# Substitutions in a minibinder against a plasmid stabilization system protein

The target is a plasmid stabilization system protein from Pseudomonadota.

Target sequence: MPIIRSPAAEGDLVDIWLAIANDSPRAADHFLDAIAERILQLAAFPESGPRRPDIGADARALTIGNYLILYRLAEGWIEIVRIVHGARDVSTLF

Starting binder sequence: SKTDEKIVQSSLDTFKGLRKLVPLVLDSGLSEEDKKEVVSEIIEPARKLQEGYKKFVELVEANN

Folding the sequences together gives this model.
Amino acid sequence: MPIIRSPAAEGDLVDIWLAIANDSPRAADHFLDAIAERILQLAAFPESGPRRPDIGADARALTIGNYLILYRLAEGWIEIVRIVHGARDVSTLF
Amino acid sequence: SKTDEKIVQSSLDTFKGLRKLVPLVLDSGLSEEDKKEVVSEIIEPARKLQEGYKKFVELVEANN
């Protein structure tokens, strides 16, 4: 199942890298690789993230570390909408 | 638009290029102090590019 990352989600990934890289560039790369692997698993298991109707009607979420990967299922494809720290107010992101 | 998509993709490719320099510097023969300085000089332009990228995405979404 194809996966598309929104421009906003791509920006979220860069923000995550920048936030970690000041302390440890190797840890930043490692965490982004972990996120990519978690997203890749959605191709095999598209419904593995629970529905989150509190965020949006079509919203689903996966957890990785302290972050949420917010995504939706479309006809035959997956969109990664945002990747945000789990303490954030996500009500306006979808 | 196709131009907006090209700008997005080019920005992301540039991030990838800047990010790739970091492990190369860390694996170099420089002192640990010099590695830190050079990595800092790579991260700063990456942060500025990110500011521009986010502004571009915001403006495109405002004009849709």
């Amino acid at each position: 199942m194809p996966i598309i990352r929104s421009p906003a989600a791509e920006g979220d990934l860069v923000d995550i890298w920048l936030a970690i890289a000041n302390d440890s560039p190797r840890a930043a790369d490692h965490f982004l690789d972990a996120i990519a692997e978690r997203i890749l698993q959605l191709a095999a298991f598209p419904e593995s993230g629970p529905r989150r109707p509190d965020i949006g009607a079509d919203a689903r979420a996966l957890t990785i570390g302290n972050y949420l990967i917010l995504y939706r299922l479309a006809e035959g494809w997956i969109e990664i909408v945002r990747i945000v720290h789990g303490a954030r107010d996500v009500s306006t992101l979808f | 638009s196709k131009t907006d998509e090209k700008i997005v993709q080019s920005s992301l490719d540039t991030f990838k290029g800047l990010r790739k320099l970091v492990p190369l510097v860390l694996d170099s023969g420089l002192s640990e102090e010099d590695k830190k300085e050079v990595v800092s000089e790579i991260i700063e332009p990456a942060r500025k590019l990110q500011e521009g990228y986010k502004k571009f995405v915001e403006l495109v979404e405002a004009n849709n």

All structures and binding outcomes described here are computed predictions, and none has been measured.

## Along both binder helices

Q: What happens when the starting binder takes S11->N and L26->E in helix 1, with E37->K and E58->K in helix 2?

A: This mutant is predicted to bind more weakly, so the starting design stays. Binder L26 rests against target R26, whereas the glutamate only grazes target P25 and R26. Binder N11 brushes target V14, and neither new lysine makes lasting contact. A few nonpolar contacts appear elsewhere, but binder R47 loses its hydrogen bond to target N22 and binder Y53 lets go of target P7. No single substitution can be blamed.

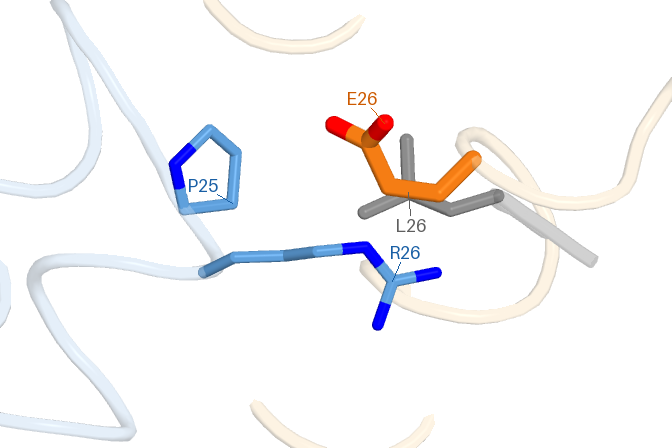
Binder L26->E beside target P25 and R26, with the old side chain gray, the new one orange and target residues blue. Each close-up shows one of several predicted models, with close polar atoms joined by dashes; only those that persist from model to model count as bonds in the text.

Q: How does the starting binder respond to V8->M, L26->E, I43->L and Y53->I?

A: Computed binding goes down sharply, and the mutant is dropped. Binder positions 8 and 43 keep their partners, while E26 again only skims the target. In helix 2, binder Y53 lies against target P7 and G11 and hydrogen-bonds to the P7 backbone. Isoleucine has neither ring nor hydroxyl and keeps none of this, which plausibly contributes to the decline.

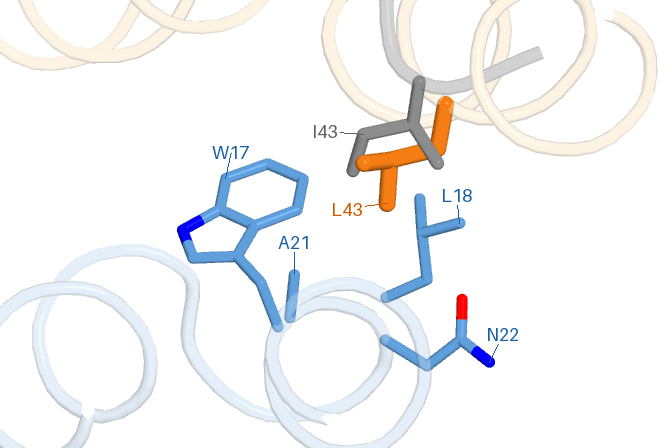
Binder I43->L with target W17, L18, A21 and N22.

## Around target V14 and P25

Q: What does Q50->N, a shorter amide in binder helix 2, do alone?

A: The mutant is predicted to bind more tightly and becomes the best design so far. Like glutamine, asparagine touches target V14 and hydrogen-bonds to target D15 and the G11 backbone, though it no longer reaches target L18. Binder V57 gains target A8, while binder R19, L26 and R47 lose contacts with target D33, R26 and N22, respectively. The contacts do not clearly explain the gain; perhaps a less flexible side chain makes the same hydrogen bonds at lower cost.

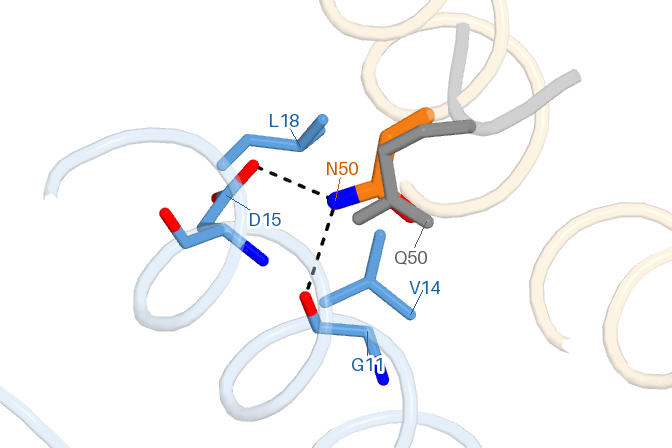
Binder Q50->N with target G11, V14, D15 and L18.

Q: With N50 in place, what follows from F15->M in binder helix 1?

A: Computed binding goes up, and M15 joins N50 in the best design so far. Both side chains lie against target V14, and the only other difference is that binder V57 leaves target A8. Flexible methionine may fit this nonpolar spot more comfortably than a rigid ring, but the contacts give no clear reason.

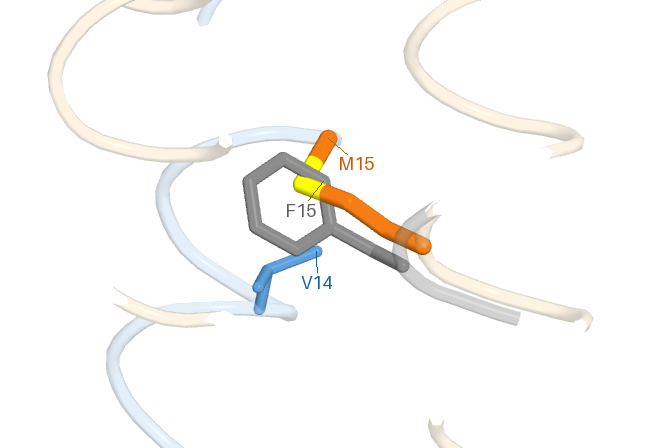
Binder F15->M next to target V14.

Q: Does V39->I in binder helix 2 change the prediction?

A: The mutant scores about level with the best design so far, and V39 stays. Either residue makes only glancing contact with target P25, so the extra carbon appears to add little.

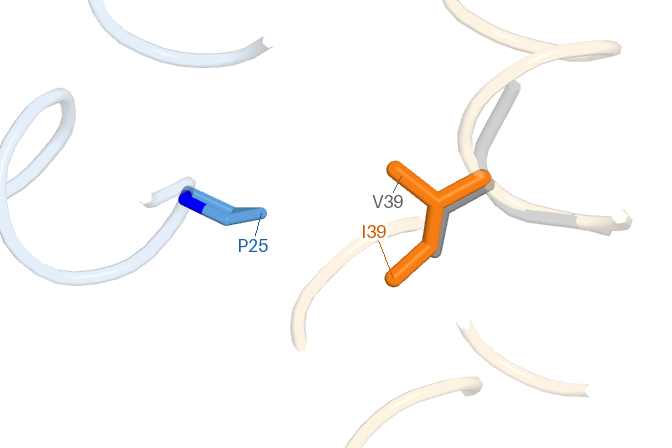
Binder V39->I near target P25.

Q: How does the binder fare with M15->I, V22->L, L26->D and A46->Y?

A: It underperforms badly in silico, and nothing is carried forward. Binder I15 adds target W17 to its V14 contact, Y46 settles against target L18, and positions 22 and 26 keep their partners. Other contacts form too, but binder L12, I43 and K54 lose close contact with target E10, W17 and D15, respectively. The added bulk may disturb how the helices sit.

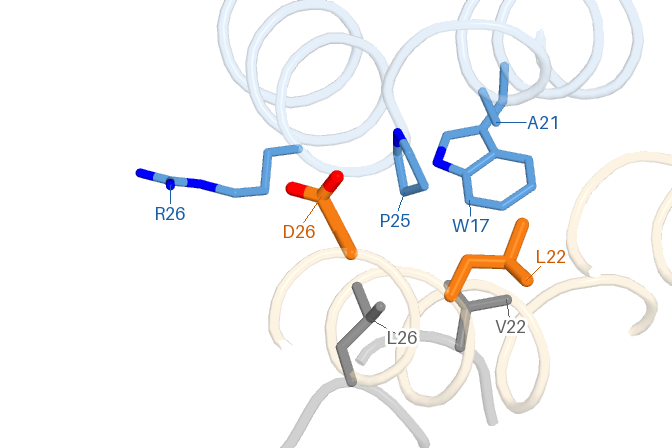
Binder V22->L and L26->D with target W17, A21, P25 and R26.

## The middle of the site, near target D15

Q: What is the effect of V8->R, M15->F, D27->E and N50->K in the binder?

A: Predicted binding is much weaker, so the mutant is set aside. Binder K50 forms a salt bridge with target D15 but gives up asparagine's hydrogen bond to the target G11 backbone. Binder E27 loses the salt bridge that D27 makes with target R26, while R8 stays on target P7. Binder F15 now reaches target W17 and L18, yet it reverses an earlier favorable substitution. The cost may be shared among several positions.

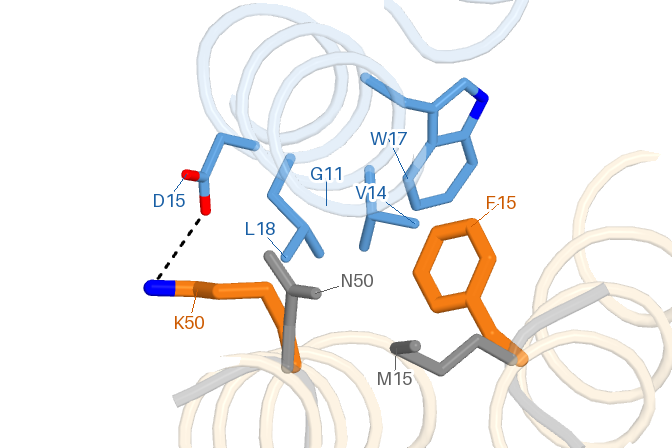
Binder N50->K and M15->F with target G11, V14, D15, W17 and L18.

Q: What about L12->N, V22->M, R47->S and N50->W in the binder?

A: This mutant scores far below the best design so far and is dropped. Binder M22 keeps target W17 and P25, but N12 and S47 hardly reach target E10 and L18, which their predecessors contact. Binder W50 still hydrogen-bonds to target D15, yet the binder shifts and its Y53 loses target P7 and G11. A large ring replacing a compact amide could force that movement, although this mutant does not isolate it.

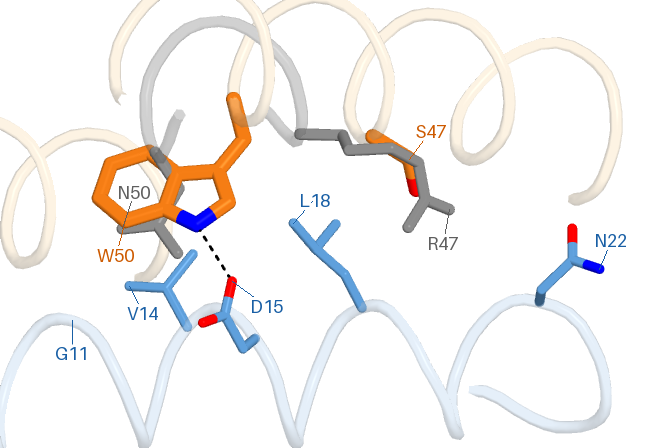
Binder N50->W and R47->S with target G11, V14, D15, L18 and N22.

Q: Where do V8->L, L26->E, K48->P and N50->L take the binder?

A: Computed binding falls steeply, and the substitutions are discarded. The binder cannot be placed reliably, so its new contacts are unknown. Binder K48 has no lasting target partner, but proline there could disrupt helix 2. Leucine also cannot reproduce the side-chain hydrogen bonds from binder N50 to target G11 and D15.

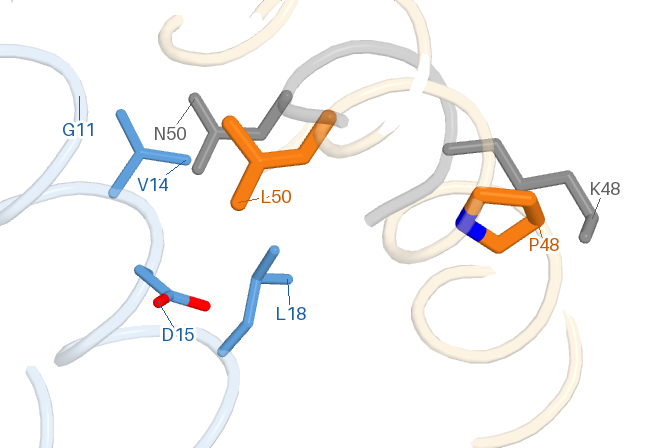
Binder N50->L and K48->P with target G11, V14, D15 and L18.

## The two ends of binder helix 1

Q: What does the binder's L12->F substitution do alone?

A: The mutant is predicted to bind more weakly, so L12 stays. Leucine sits against target E10, whereas phenylalanine only brushes target R5 and E10. Binder D4, I7 and V8 gain contacts nearby, but binder I43 and K54 draw away from target W17 and D15. The ring may alter the fit well beyond its own position.

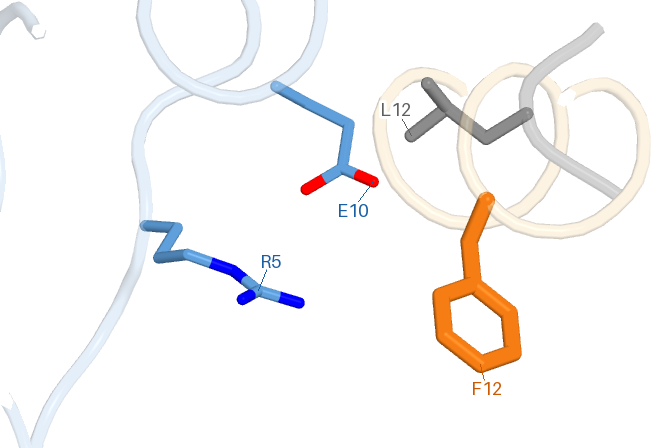
Binder L12->F beside target R5 and E10.

Q: How does V8->I, early in binder helix 1, compare?

A: Computed binding is essentially unchanged, and the best design so far keeps V8. Both branched, nonpolar side chains rest on the ring of target P7, which appears to accept either.

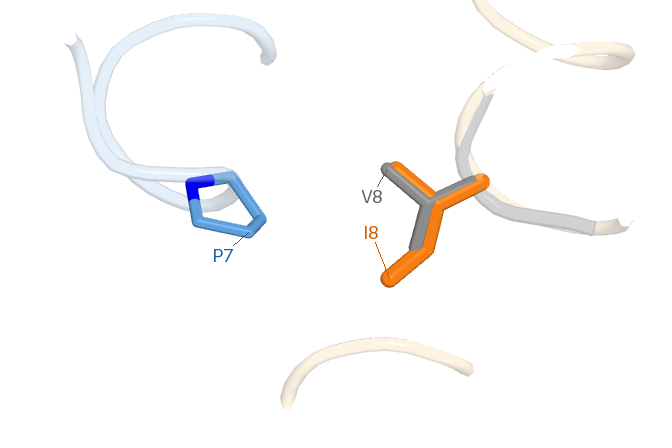
Binder V8->I next to target P7.

Q: At the other end of the binder helix, what comes of L26->Y?

A: The mutant underperforms in silico and is not kept. Tyrosine retains leucine's contact with target P25 and adds a hydrogen bond to the target N22 backbone. Binder I43 and A46 gain target L18, while binder K54 trades its snug fit against target D15 for a salt bridge with target D12. These contacts do not explain the decline, and they show that a new hydrogen bond guarantees no improvement.

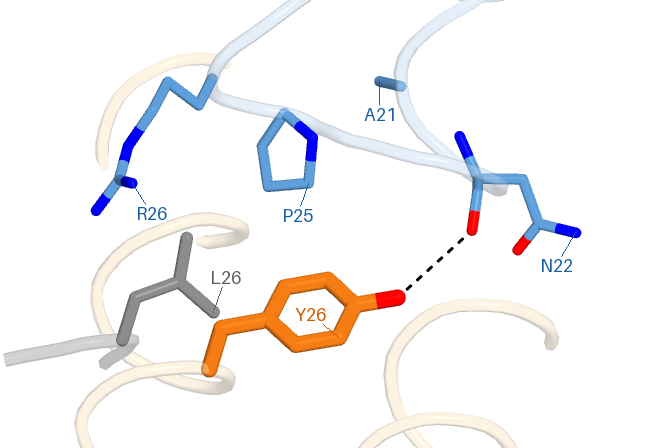
Binder L26->Y with target A21, N22, P25 and R26.

## The basic residues of binder helix 2 and the face of helix 1

Q: What happens with K54->F in binder helix 2?

A: Predicted binding becomes far weaker, and K54 stays. Lysine lies along target D15 and forms a salt bridge with it. Phenylalanine instead meets target A8, G11 and D12, and binder R47 loses target L18. Since the substitution is made alone, it suggests that this acidic patch prefers a positive partner to a nonpolar ring.

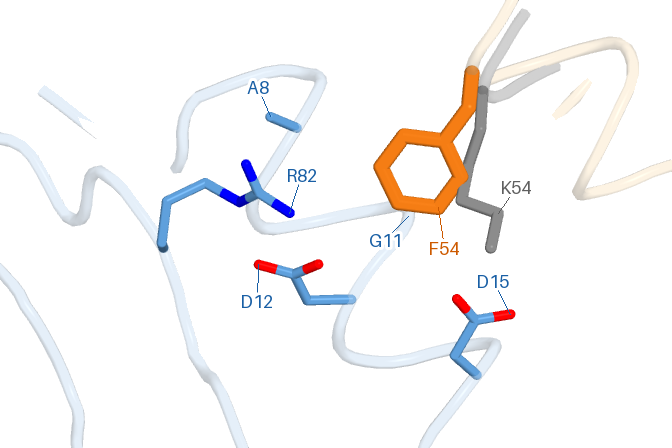
Binder K54->F with target A8, G11, D12, D15 and R82.

Q: What does the charge reversal R47->E do to the binder?

A: It scores below the best design so far, which keeps R47. Both side chains lean on target L18, so the contacts leave the result unexplained. One possibility is that a negative charge is unwelcome on a helix facing target D15.

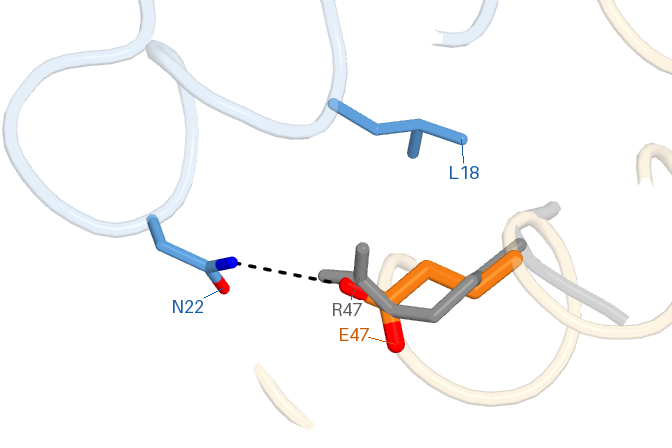
Binder R47->E beside target L18 and N22.

Q: How do binder substitutions V22->I, R47->K, N50->K and N64->Q act together?

A: Computed binding goes far down, and none is retained. No dependable arrangement emerges, so the fate of the old contacts is unknown. Binder N64 is in a loop with no regular target partner, and the substitutions at 22 and 47 are chemically conservative. Losing binder N50's hydrogen bonds is a plausible but unproven cause.

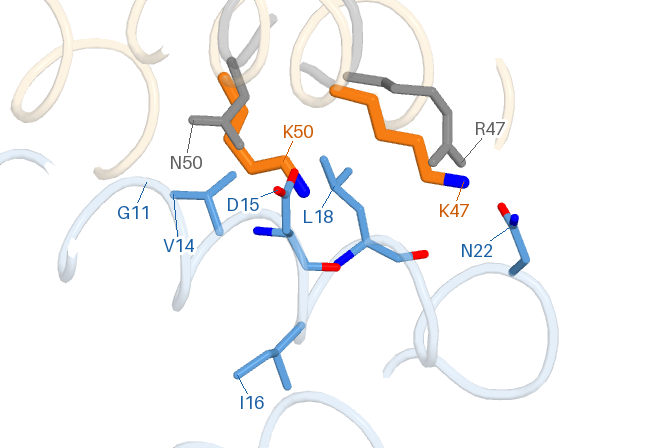
Binder N50->K and R47->K, with the mutant laid onto the earlier design's pose, near target G11, V14, D15, L18 and N22.

Q: What results from L12->F, M15->R, V22->I and Y53->F in the binder?

A: The mutant is predicted to bind much more weakly and is dropped. Its position on the target is uncertain. Binder F12 is already unfavorable alone, R15 puts a charge where methionine meets nonpolar target V14, and F53 lacks the hydroxyl for a hydrogen bond to the target P7 backbone. Any of these could contribute.

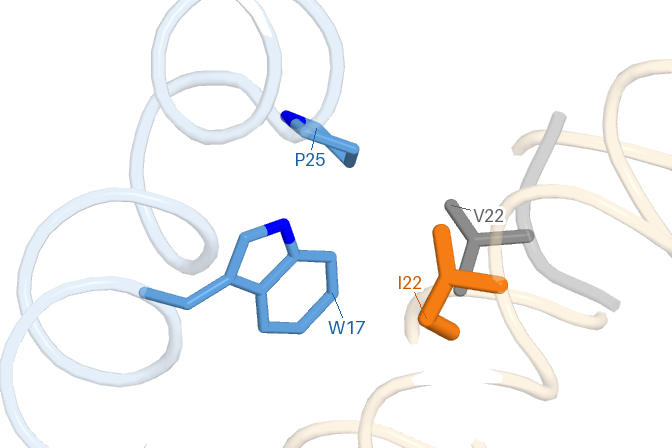
Binder V22->I with target W17 and P25.

Q: How does the binder respond to R47->W alone?

A: It underperforms by a wide margin in silico, so arginine stays. Binder R47 lies against target L18, whereas the tryptophan mutant yields no trustworthy placement. A broad, rigid ring may fit poorly where a slender side chain sits, and, as with glutamate, the positive charge is gone.

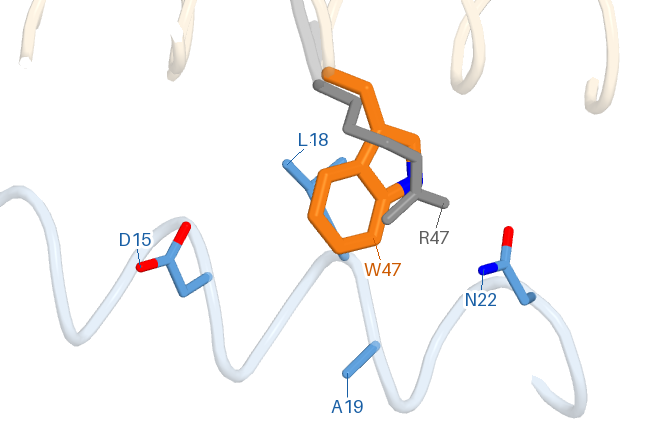
Binder R47->W with target D15, L18, A19 and N22.

## Near target P7 and the patch from S24 to D29

Q: What do V8->F, V22->K, D27->A and R47->N do to the binder?

A: The mutant scores far below the best design so far and is discarded. Its placement is too doubtful to assign contacts. Binder K22 brings a charge to where valine meets target W17 and P25, A27 cannot form a salt bridge with target R26, and N47 may be too short for target L18. Their effects cannot be separated from that of a ring at binder position 8.

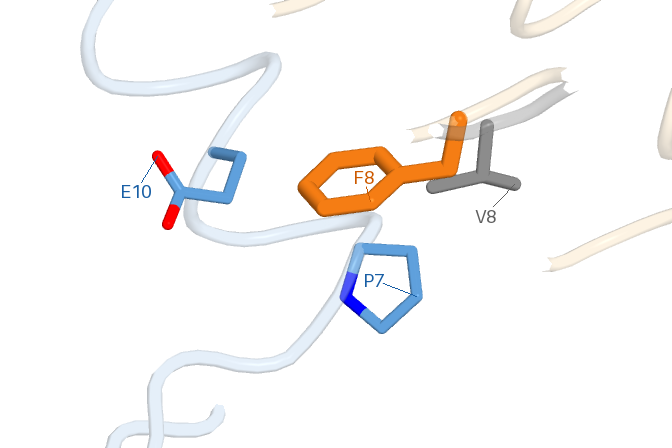
Binder V8->F, with the mutant laid onto the earlier design's pose, near target P7 and E10.

Q: What do V8->I, V22->A, P23->R and L26->E do in binder helix 1?

A: This mutant is predicted to bind more tightly and becomes the best design so far. Binder I8 keeps target P7, and the smaller A22 still meets target W17 and P25. Where binder P23 has no lasting contact, R23 lies against target P25, R26 and D29 and forms a salt bridge with D29, despite the nearby positive charge of R26. Binder E26 keeps target P25, adds R26, and hydrogen-bonds to target S24 and the R26 backbone. Binder V39 also closes onto target P25.

Removing proline and shrinking binder position 22 may let this end of the helix settle closer. However, V8->I is neutral alone and L26->E also appears in mutants that underperform, so the credit goes to the combination.

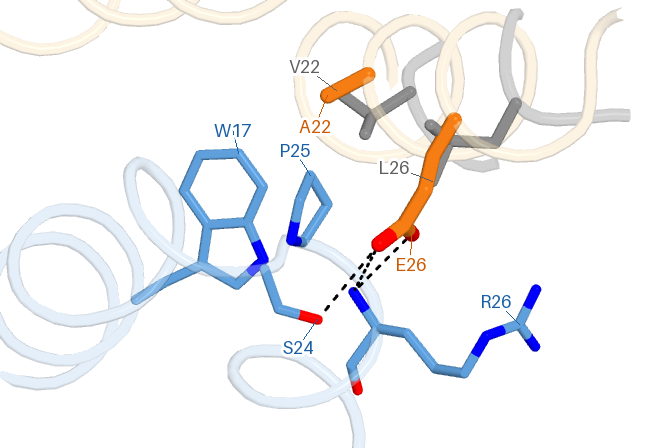
Binder L26->E and V22->A with target W17, S24, P25 and R26.

## The whole interface

The best design overall carries V8->I, F15->M, V22->A, P23->R, L26->E and Q50->N. It is predicted to bind far more tightly than the starting binder, and its interface is modelled with confidence.

Final binder sequence: SKTDEKIIQSSLDTMKGLRKLARLVEDSGLSEEDKKEVVSEIIEPARKLNEGYKKFVELVEANN

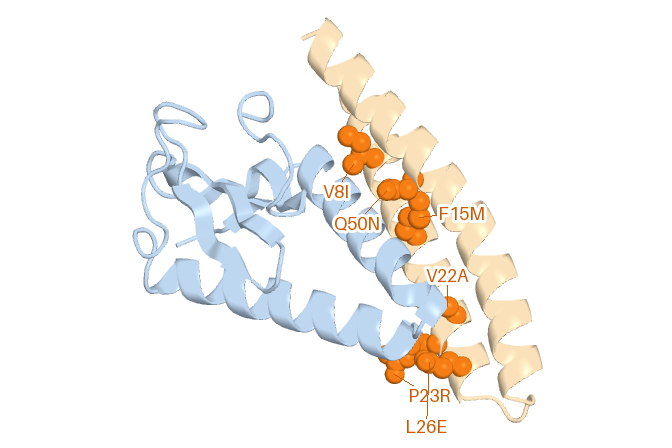
The whole final complex, with the target pale blue, the binder pale orange and side chains that differ from the start as orange spheres.

The predictions favor modest nonpolar side chains along binder helix 1: valine or isoleucine at 8 against target P7, leucine at 12 against target E10, methionine at 15 against target V14, and a small residue at 22 against target W17 and P25. From helix 2, binder I43 also covers target W17, while binder V39 and V57 meet target P25 and P7, respectively.

Along helix 2, the clearest predicted preferences are a compact amide at binder position 50 for target D15 and the G11 backbone, lysine at 54 for target D15, and arginine at 47 beside target L18. Tyrosine at binder position 53, bonded to the target P7 backbone, also seems worth keeping, although it is replaced only alongside other substitutions.

Around target S24, R26 and D29, the predictions favor a polar network. Binder R19 and R23 pair with target D29, binder D27 pairs with target R26, and binder E26 supplies hydrogen bonds in the company of A22 and R23. Nearby, binder K36 hydrogen-bonds to the target D23 backbone.

The predictions disfavor the aromatic residues tried alone at binder positions 12, 26, 47 and 54, as well as glutamate at 47. Less certainly, the combined mutants argue against larger residues at 50, positive charges at 15 or 22, and proline within helix 2. For this target, predicted binding seems to depend more on side chains of suitable size and polarity than on simply adding contacts.